# Nanobody contacts with a Nostocales antidote protein

The target is an addiction module antidote protein from Nostocales, possibly a single domain of it, and the binder is a 122-residue nanobody.

Target sequence: MKNTSMMGRSAFFLEALRNVVEARFGMTHFAEKTGLNRQNLYRALSSEGNPELRTISLVLHNLGYRLSIQPIRAVSSN

Starting design: QVQLVESGGGSVQAGGSLRLSCAASGSTFSIYSMGWYRQAPGKQRELVAAISSRDRTIYADFVKGRFTISRDNAKNTVYLQMNSLKPEDTAVYYCKAEALSAGPYLVILEYWGQGTQVTVSS

This is the structural model for those sequences.
Amino acid sequence: MKNTSMMGRSAFFLEALRNVVEARFGMTHFAEKTGLNRQNLYRALSSEGNPELRTISLVLHNLGYRLSIQPIRAVSSN
Amino acid sequence: QVQLVESGGGSVQAGGSLRLSCAASGSTFSIYSMGWYRQAPGKQRELVAAISSRDRTIYADFVKGRFTISRDNAKNTVYLQMNSLKPEDTAVYYCKAEALSAGPYLVILEYWGQGTQVTVSS
């Protein structure tokens, strides 16, 4: 799955996204406000999760973000 | 900003052990995932082990149970215990810190140490 260039670099992106949700709202509150199934949300935002792109997009939109895609650069950073 | 300083590298005979440390300074360590990568001359940098902010771990297949990653959030430090070392493990080992920053943009922040040399002789 390739949503943005930054998603291809993180082994723990889903868990990091959970950390953002927890910091802003808490998972229970976020699930309630958004209508997302709480159990599925916990599973989706785990290091072992494999959510569909639409699920990630929904989570991001409820955090106030939209996906943006940038071209890949030829030169590696570091 | 986050600064990462690796230590514990050195030379060891095959079959020996080393413990690498990576001390972090700056931002809150507890929200970072941490990783160890290695790069031998002429090869691409490759993941060795990573540990999430919630203590989930991943290991590269070549580790085969020989290495253990751990973290101590009170000391802002991640460790790599390396046992049963082989000459193939000779490389520069790099510490990486990674977090998702939720500002005007949602971005992955990555920080790298300068590396520590591990040399395993036959």

Residues are numbered sequentially along each chain, without an antibody numbering scheme. All structures and binding outcomes here are predictions, with no measured affinities behind them.

The starting nanobody surrounds target F12 with S33 from CDR1 and A50, S52 and I58 from CDR2. Binder residues 52 to 54 hydrogen-bond to target E15 and N19, and binder R56 forms a salt bridge with target E48. In CDR3, L100 lies against target F13, A16, L17 and V20, while G103 and L106 meet target Y65. Each candidate is made from, and compared with, the best design so far, called the parent.

## The hydrophobic contacts

With A50→V and L106→V together, the modelled interface deteriorates. In the parent these residues rest on target F12 and Y65 respectively, but the candidate cannot be placed reliably. Valine may crowd the first site or fall short at the second.

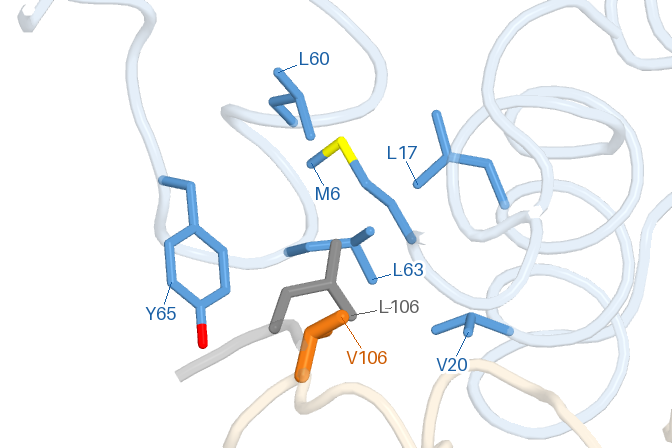
L106→V near target V20, L60 and Y65, with the old side chain gray, the new one orange and target residues blue. Here and below, any dashes link polar atoms that lie close in one sampled model; the text goes by what most predictions agree on, which may be fewer bonds.

I58→V leaves predicted binding unchanged, and the parent stays. The shorter side chain still meets target F12 and also touches M7, so isoleucine's extra carbon seems dispensable.

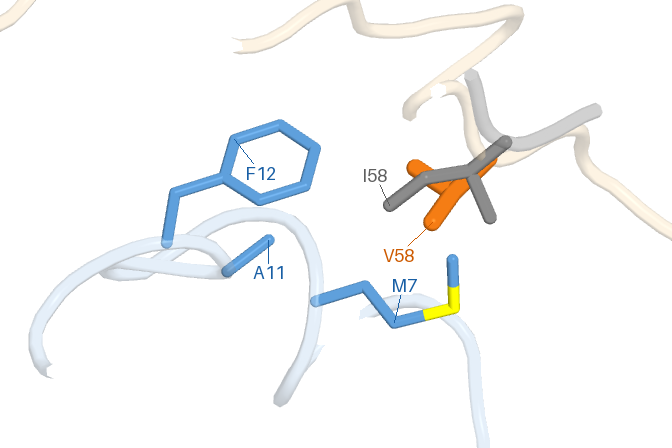
I58→V beside target M7, A11 and F12.

L100→Y makes a far poorer predicted binder. Leucine fits against target F13, A16, L17 and V20, whereas the tyrosine model finds no dependable position. A rigid ring with a polar tip is probably ill suited to this nonpolar helix face.

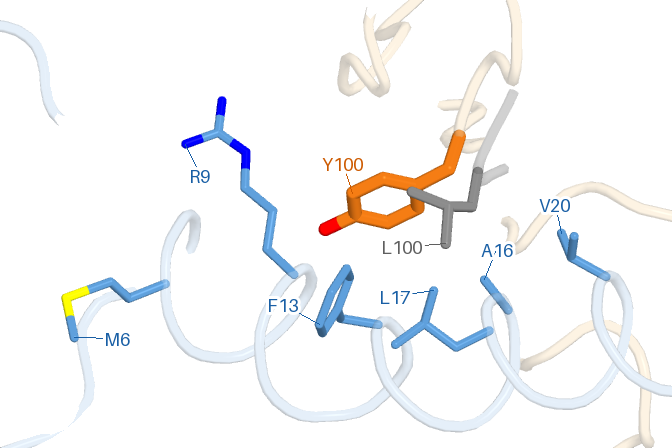
L100→Y among target F13, A16, L17 and V20.

The pair E98→L and A102→S is predicted to diminish binding. Position 98 loses its faint contact with target R9 and S10, while serine keeps alanine's contact with target V20. A hydroxyl may be unwelcome beside valine, but either replacement could be responsible.

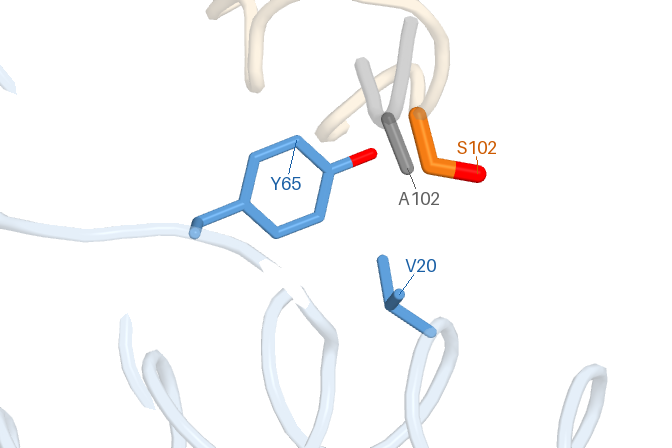
A102→S near target V20 and Y65.

## CDR2 along the target helix

Predicted binding is unchanged by S53→Q, which is not kept. Glutamine retains the hydrogen bond to target N19 but loses the one to E15, and binder R54 stops leaning on target R18. Those two contacts appear to be expendable.

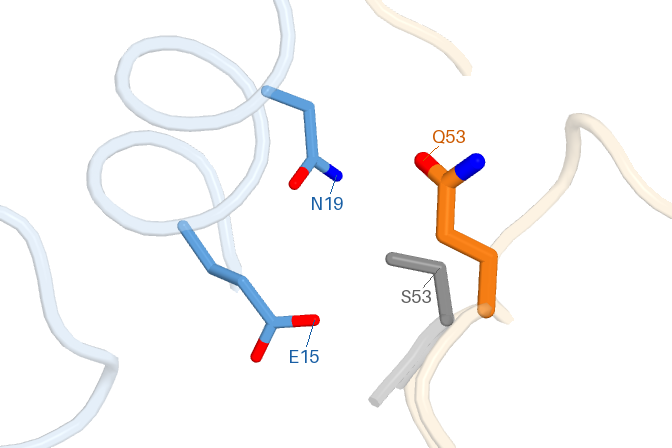
S53→Q beside target E15 and N19.

After S52→K, the modelled interaction gets much weaker. Serine both touches target F12 and hydrogen-bonds to E15, but with lysine no reliable arrangement emerges. Although its charge complements glutamate, lysine is probably too long for this space.

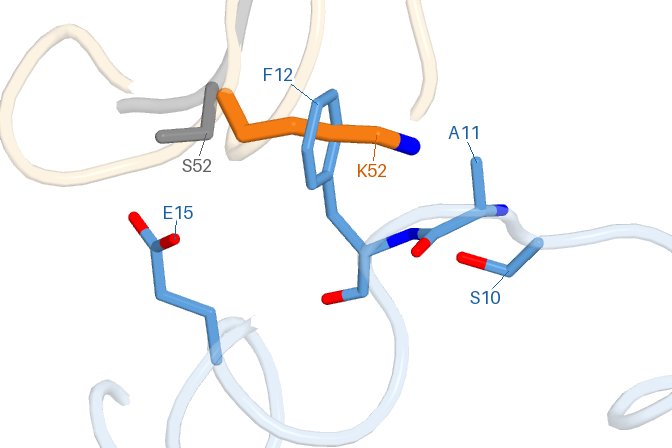
S52→K, with the variant laid onto the earlier pose, near target A11, F12 and E15.

## The CDR3 tip and the binder's central face

With P104→R and Y105→E, the modelled interface improves, and this candidate becomes the parent. Both positions only graze target Y65, before and after. The nanobody shifts, however: its S33 reaches target M6, and its framework Y37 meets target T4 and hydrogen-bonds to that residue's backbone. Altered loop flexibility might permit the move, but the local contacts do not explain it or single out either replacement.

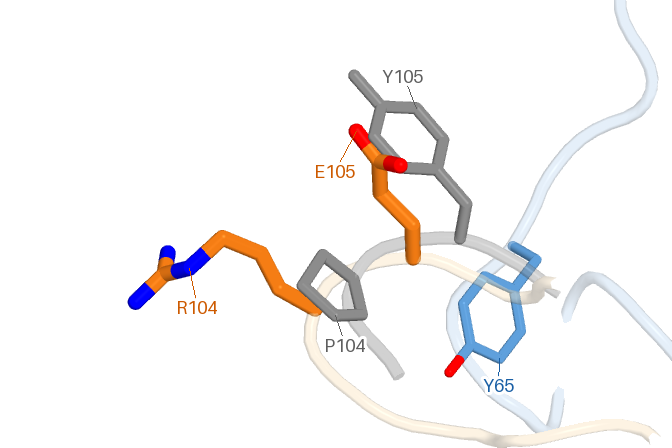
P104→R and Y105→E near target Y65.

S33→A gives a better predicted binder and is carried forward. Both side chains touch target M6 and F12, so the likely benefit is the removal of a hydroxyl from between two nonpolar neighbours.

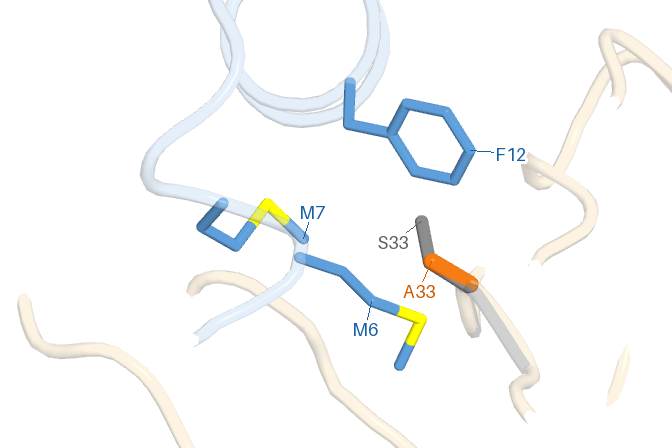
S33→A beside target M6, M7 and F12.

Combining S53→H with L100→T sharply reduces predicted binding. The nanobody adopts a different pose, with histidine lacking serine's bond to target N19. Threonine only brushes target F12 and A16, where leucine covered F13, A16 and L17. Lost hydrophobic contact is a plausible cause, though histidine may contribute.

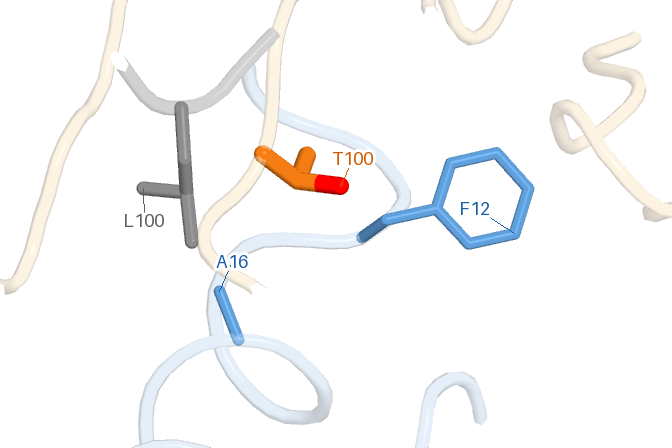
L100→T near target F12 and A16, with the old binder laid onto the new pose.

The modelled interface deteriorates badly with I51→V and S52→N. Position 51 remains marginal to target F12, while asparagine keeps the F12 contact but lacks serine's bond to target E15. As the pose shifts, binder E98 gains a bond to target S10, but binder A33 and A50 leave target M6 and the bond from binder Y37 to target T4 breaks. Taken with the lysine result, this suggests that position 52 needs a small residue, although asparagine is not tested alone.

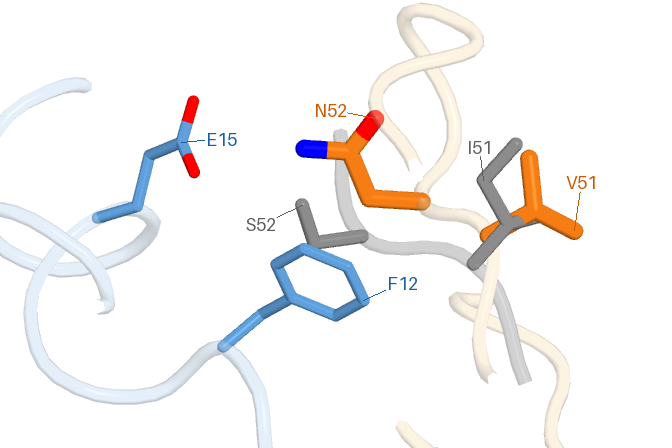
S52→N and I51→V near target F12 and E15.

A33→L with E105→F yields a poorer predicted binder. Leucine adds target M7 to alanine's M6 and F12 contacts, and position 105 still only skims target Y65. Other binder residues gain contact with target M6 and M7, but binder A50 and S52 lose target F12, and R54 loses its backbone bond to target E15. The larger residue at 33 may be prying CDR2 away.

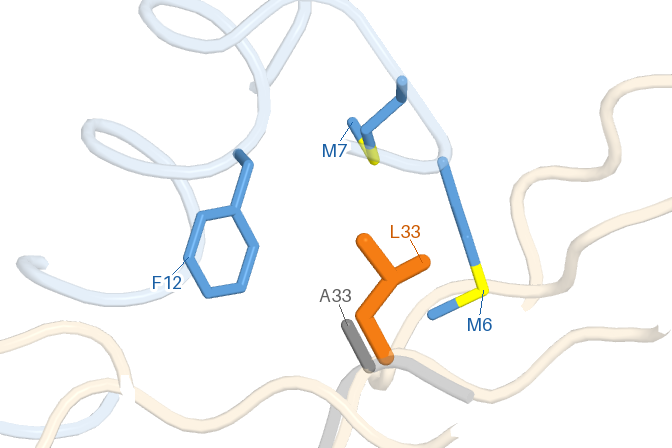
A33→L against target M6, M7 and F12.

## The target's N-terminal segment

E98→L, now on its own, is predicted to diminish binding greatly. In this parent, glutamate lies along target residues 5 to 7, hydrogen-bonding to S5 and to the backbone of M6 and M7. Leucine can make none of these bonds and merely grazes target R9. The pose shifts and binder contacts with target M6 are lost, along with the bond to T4, despite a new salt bridge from binder E110 to target R9. Glutamate apparently holds this segment in place.

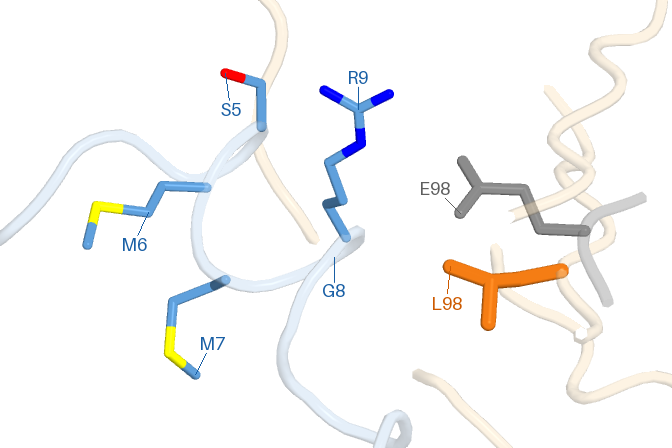
E98→L beside target S5, M6, M7 and R9.

With R54→S and E98→A, the modelled interaction gets weaker. Serine bonds to target E15 but gives up arginine's contacts with R18 and N19, so relieving the like-charge approach to R18 brings no net gain here. Alanine touches only target M7, and binder A33 loses target M6. Losing glutamate's hydrogen bonds probably matters again, but the two effects cannot be separated.

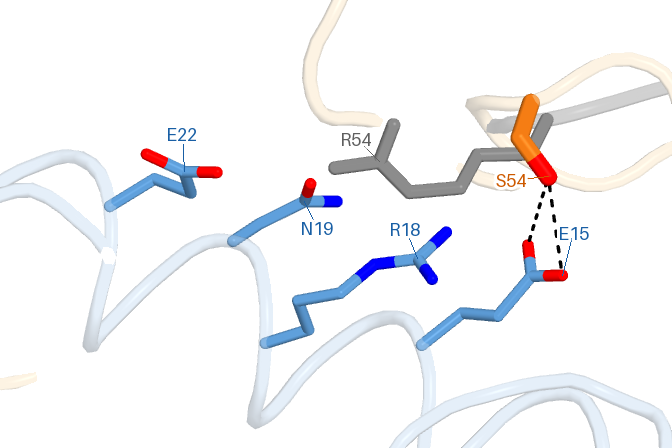
R54→S near target E15, R18 and N19.

## The rim around target F12

R56→F is predicted to boost binding, and the candidate becomes the parent. Arginine offered a hydrogen bond to target S47 and a salt bridge to E48. Phenylalanine gives up both, stays against S47 and adds target A11 and F12. Covering this nonpolar patch seems to be worth more than the charge pair.

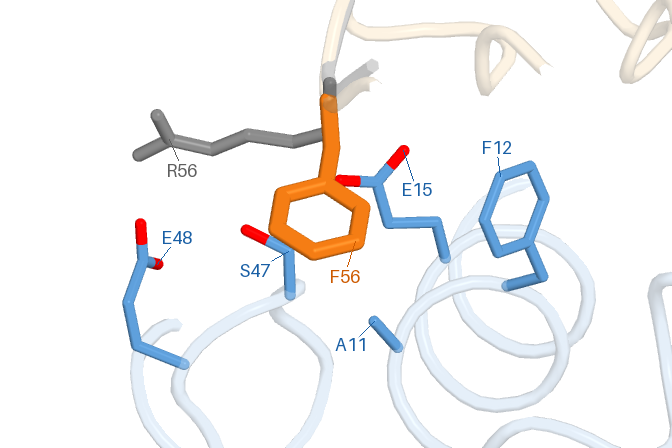
R56→F near target A11, F12, S47 and E48.

F56→H with I108→T leaves predicted binding unchanged, so the parent is retained. Histidine meets the same target A11, F12 and S47, and threonine preserves isoleucine's contact with target M7. A flat ring may matter more at 56 than strong hydrophobicity.

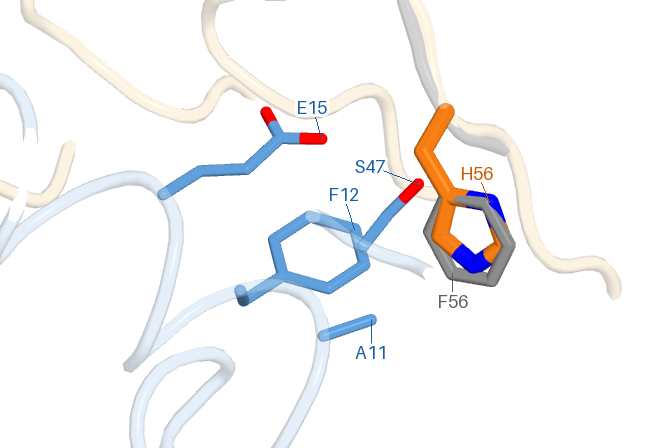
F56→H beside target A11, F12 and S47.

The modelled interaction holds level with I58→E, which is not adopted. Glutamate still touches target F12 and turns isoleucine's contact with target R9 into a salt bridge. The cost of taking a charge out of water may cancel the attraction.

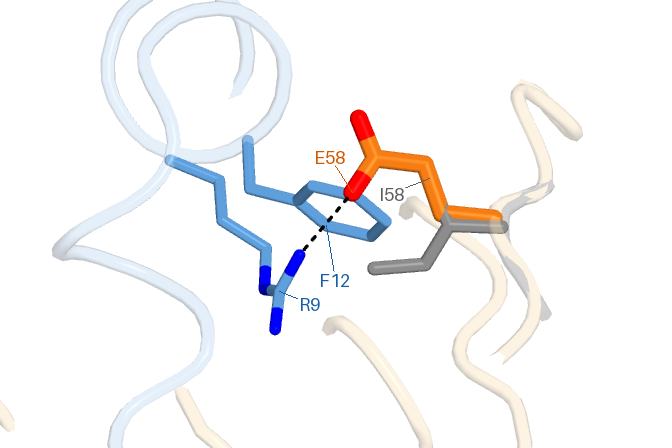
I58→E between target R9 and F12.

## The loop edges

D55→G makes no appreciable difference to predicted binding and is set aside. Neither residue keeps a lasting contact with the target, and the loop apparently tolerates the added flexibility.

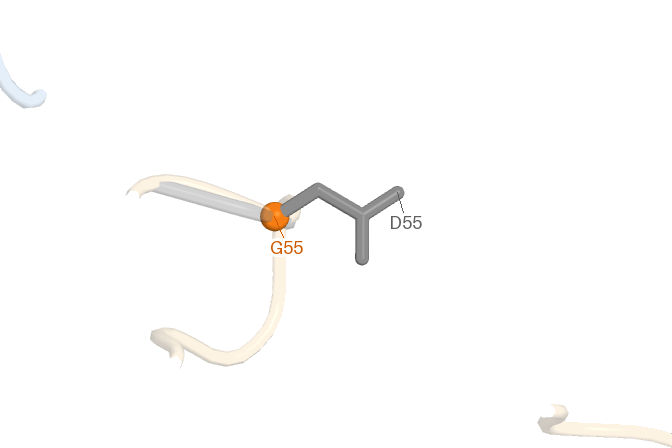
D55→G, with no target residue close enough to be drawn.

With T28→I and I108→T, the modelled interface is about as good as the parent's, and neither is kept. Position 28 stays clear of the target, and threonine at 108 again maintains the contact with target M7.

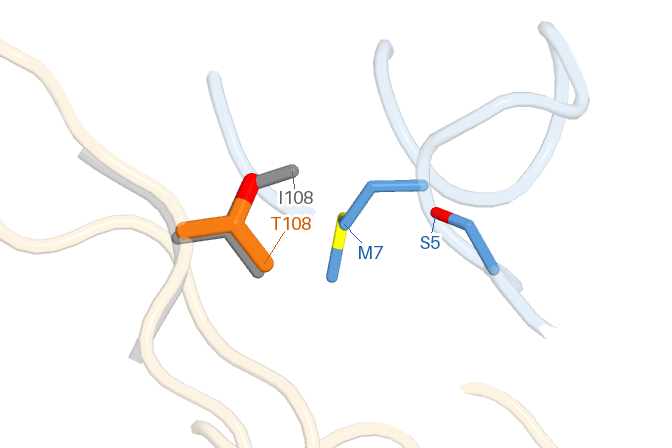
I108→T near target S5 and M7.

E105→Y restores the starting residue, and predicted binding is unchanged, leaving the parent in place. Either side chain makes only glancing contact with target Y65. This hints that the replacement at 104 drove the earlier paired gain, though it is never tested alone.

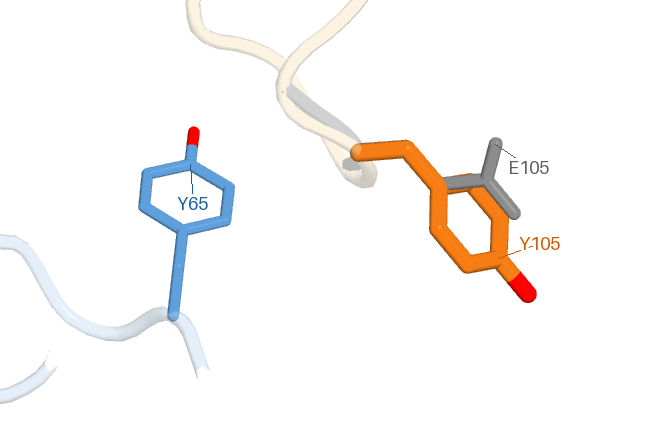
E105→Y near target Y65.

## What the target wants

The best design carries S33→A, R56→F, P104→R and Y105→E. It is a far better predicted binder than the start, and its interface is modelled with confidence.

Final design: QVQLVESGGGSVQAGGSLRLSCAASGSTFSIYAMGWYRQAPGKQRELVAAISSRDFTIYADFVKGRFTISRDNAKNTVYLQMNSLKPEDTAVYYCKAEALSAGRELVILEYWGQGTQVTVSS

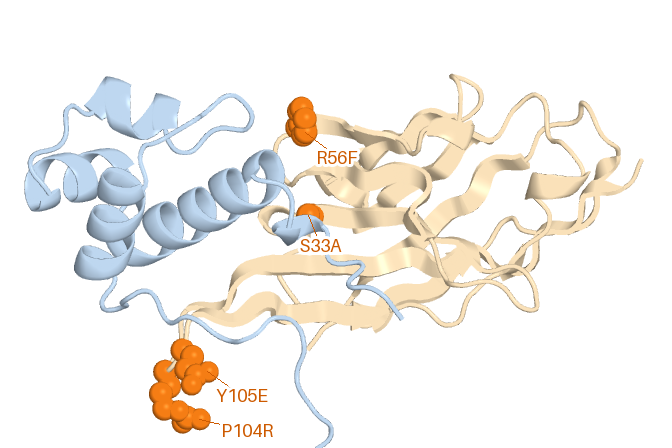
The final complex, with the target pale blue, the binder pale orange and side chains that differ from the start as orange spheres.

The predictions favor a close, largely nonpolar enclosure of target F12 and M6, with alanine at binder positions 33 and 50 and a ring at 56. Serine at 52 suits the spot between target F12 and E15, with binder S53 and R54 adding bonds along the helix. Leucine at 100 fits target F13, A16 and L17. Glutamate at 98, alongside binder Y37, secures the target's N-terminal segment through hydrogen bonds, in the pose that appears with R104 and E105. Binder A102, G103 and L106 engage target Y65.

The models argue against lysine at 52, tyrosine at 100 and leucine at 98. Paired replacements also suggest avoiding bulk at 33, asparagine at 52 and threonine at 100. Binder positions 28, 55, 58, 105 and 108 offer more freedom, and a salt bridge at the rim is no assurance of better predicted binding.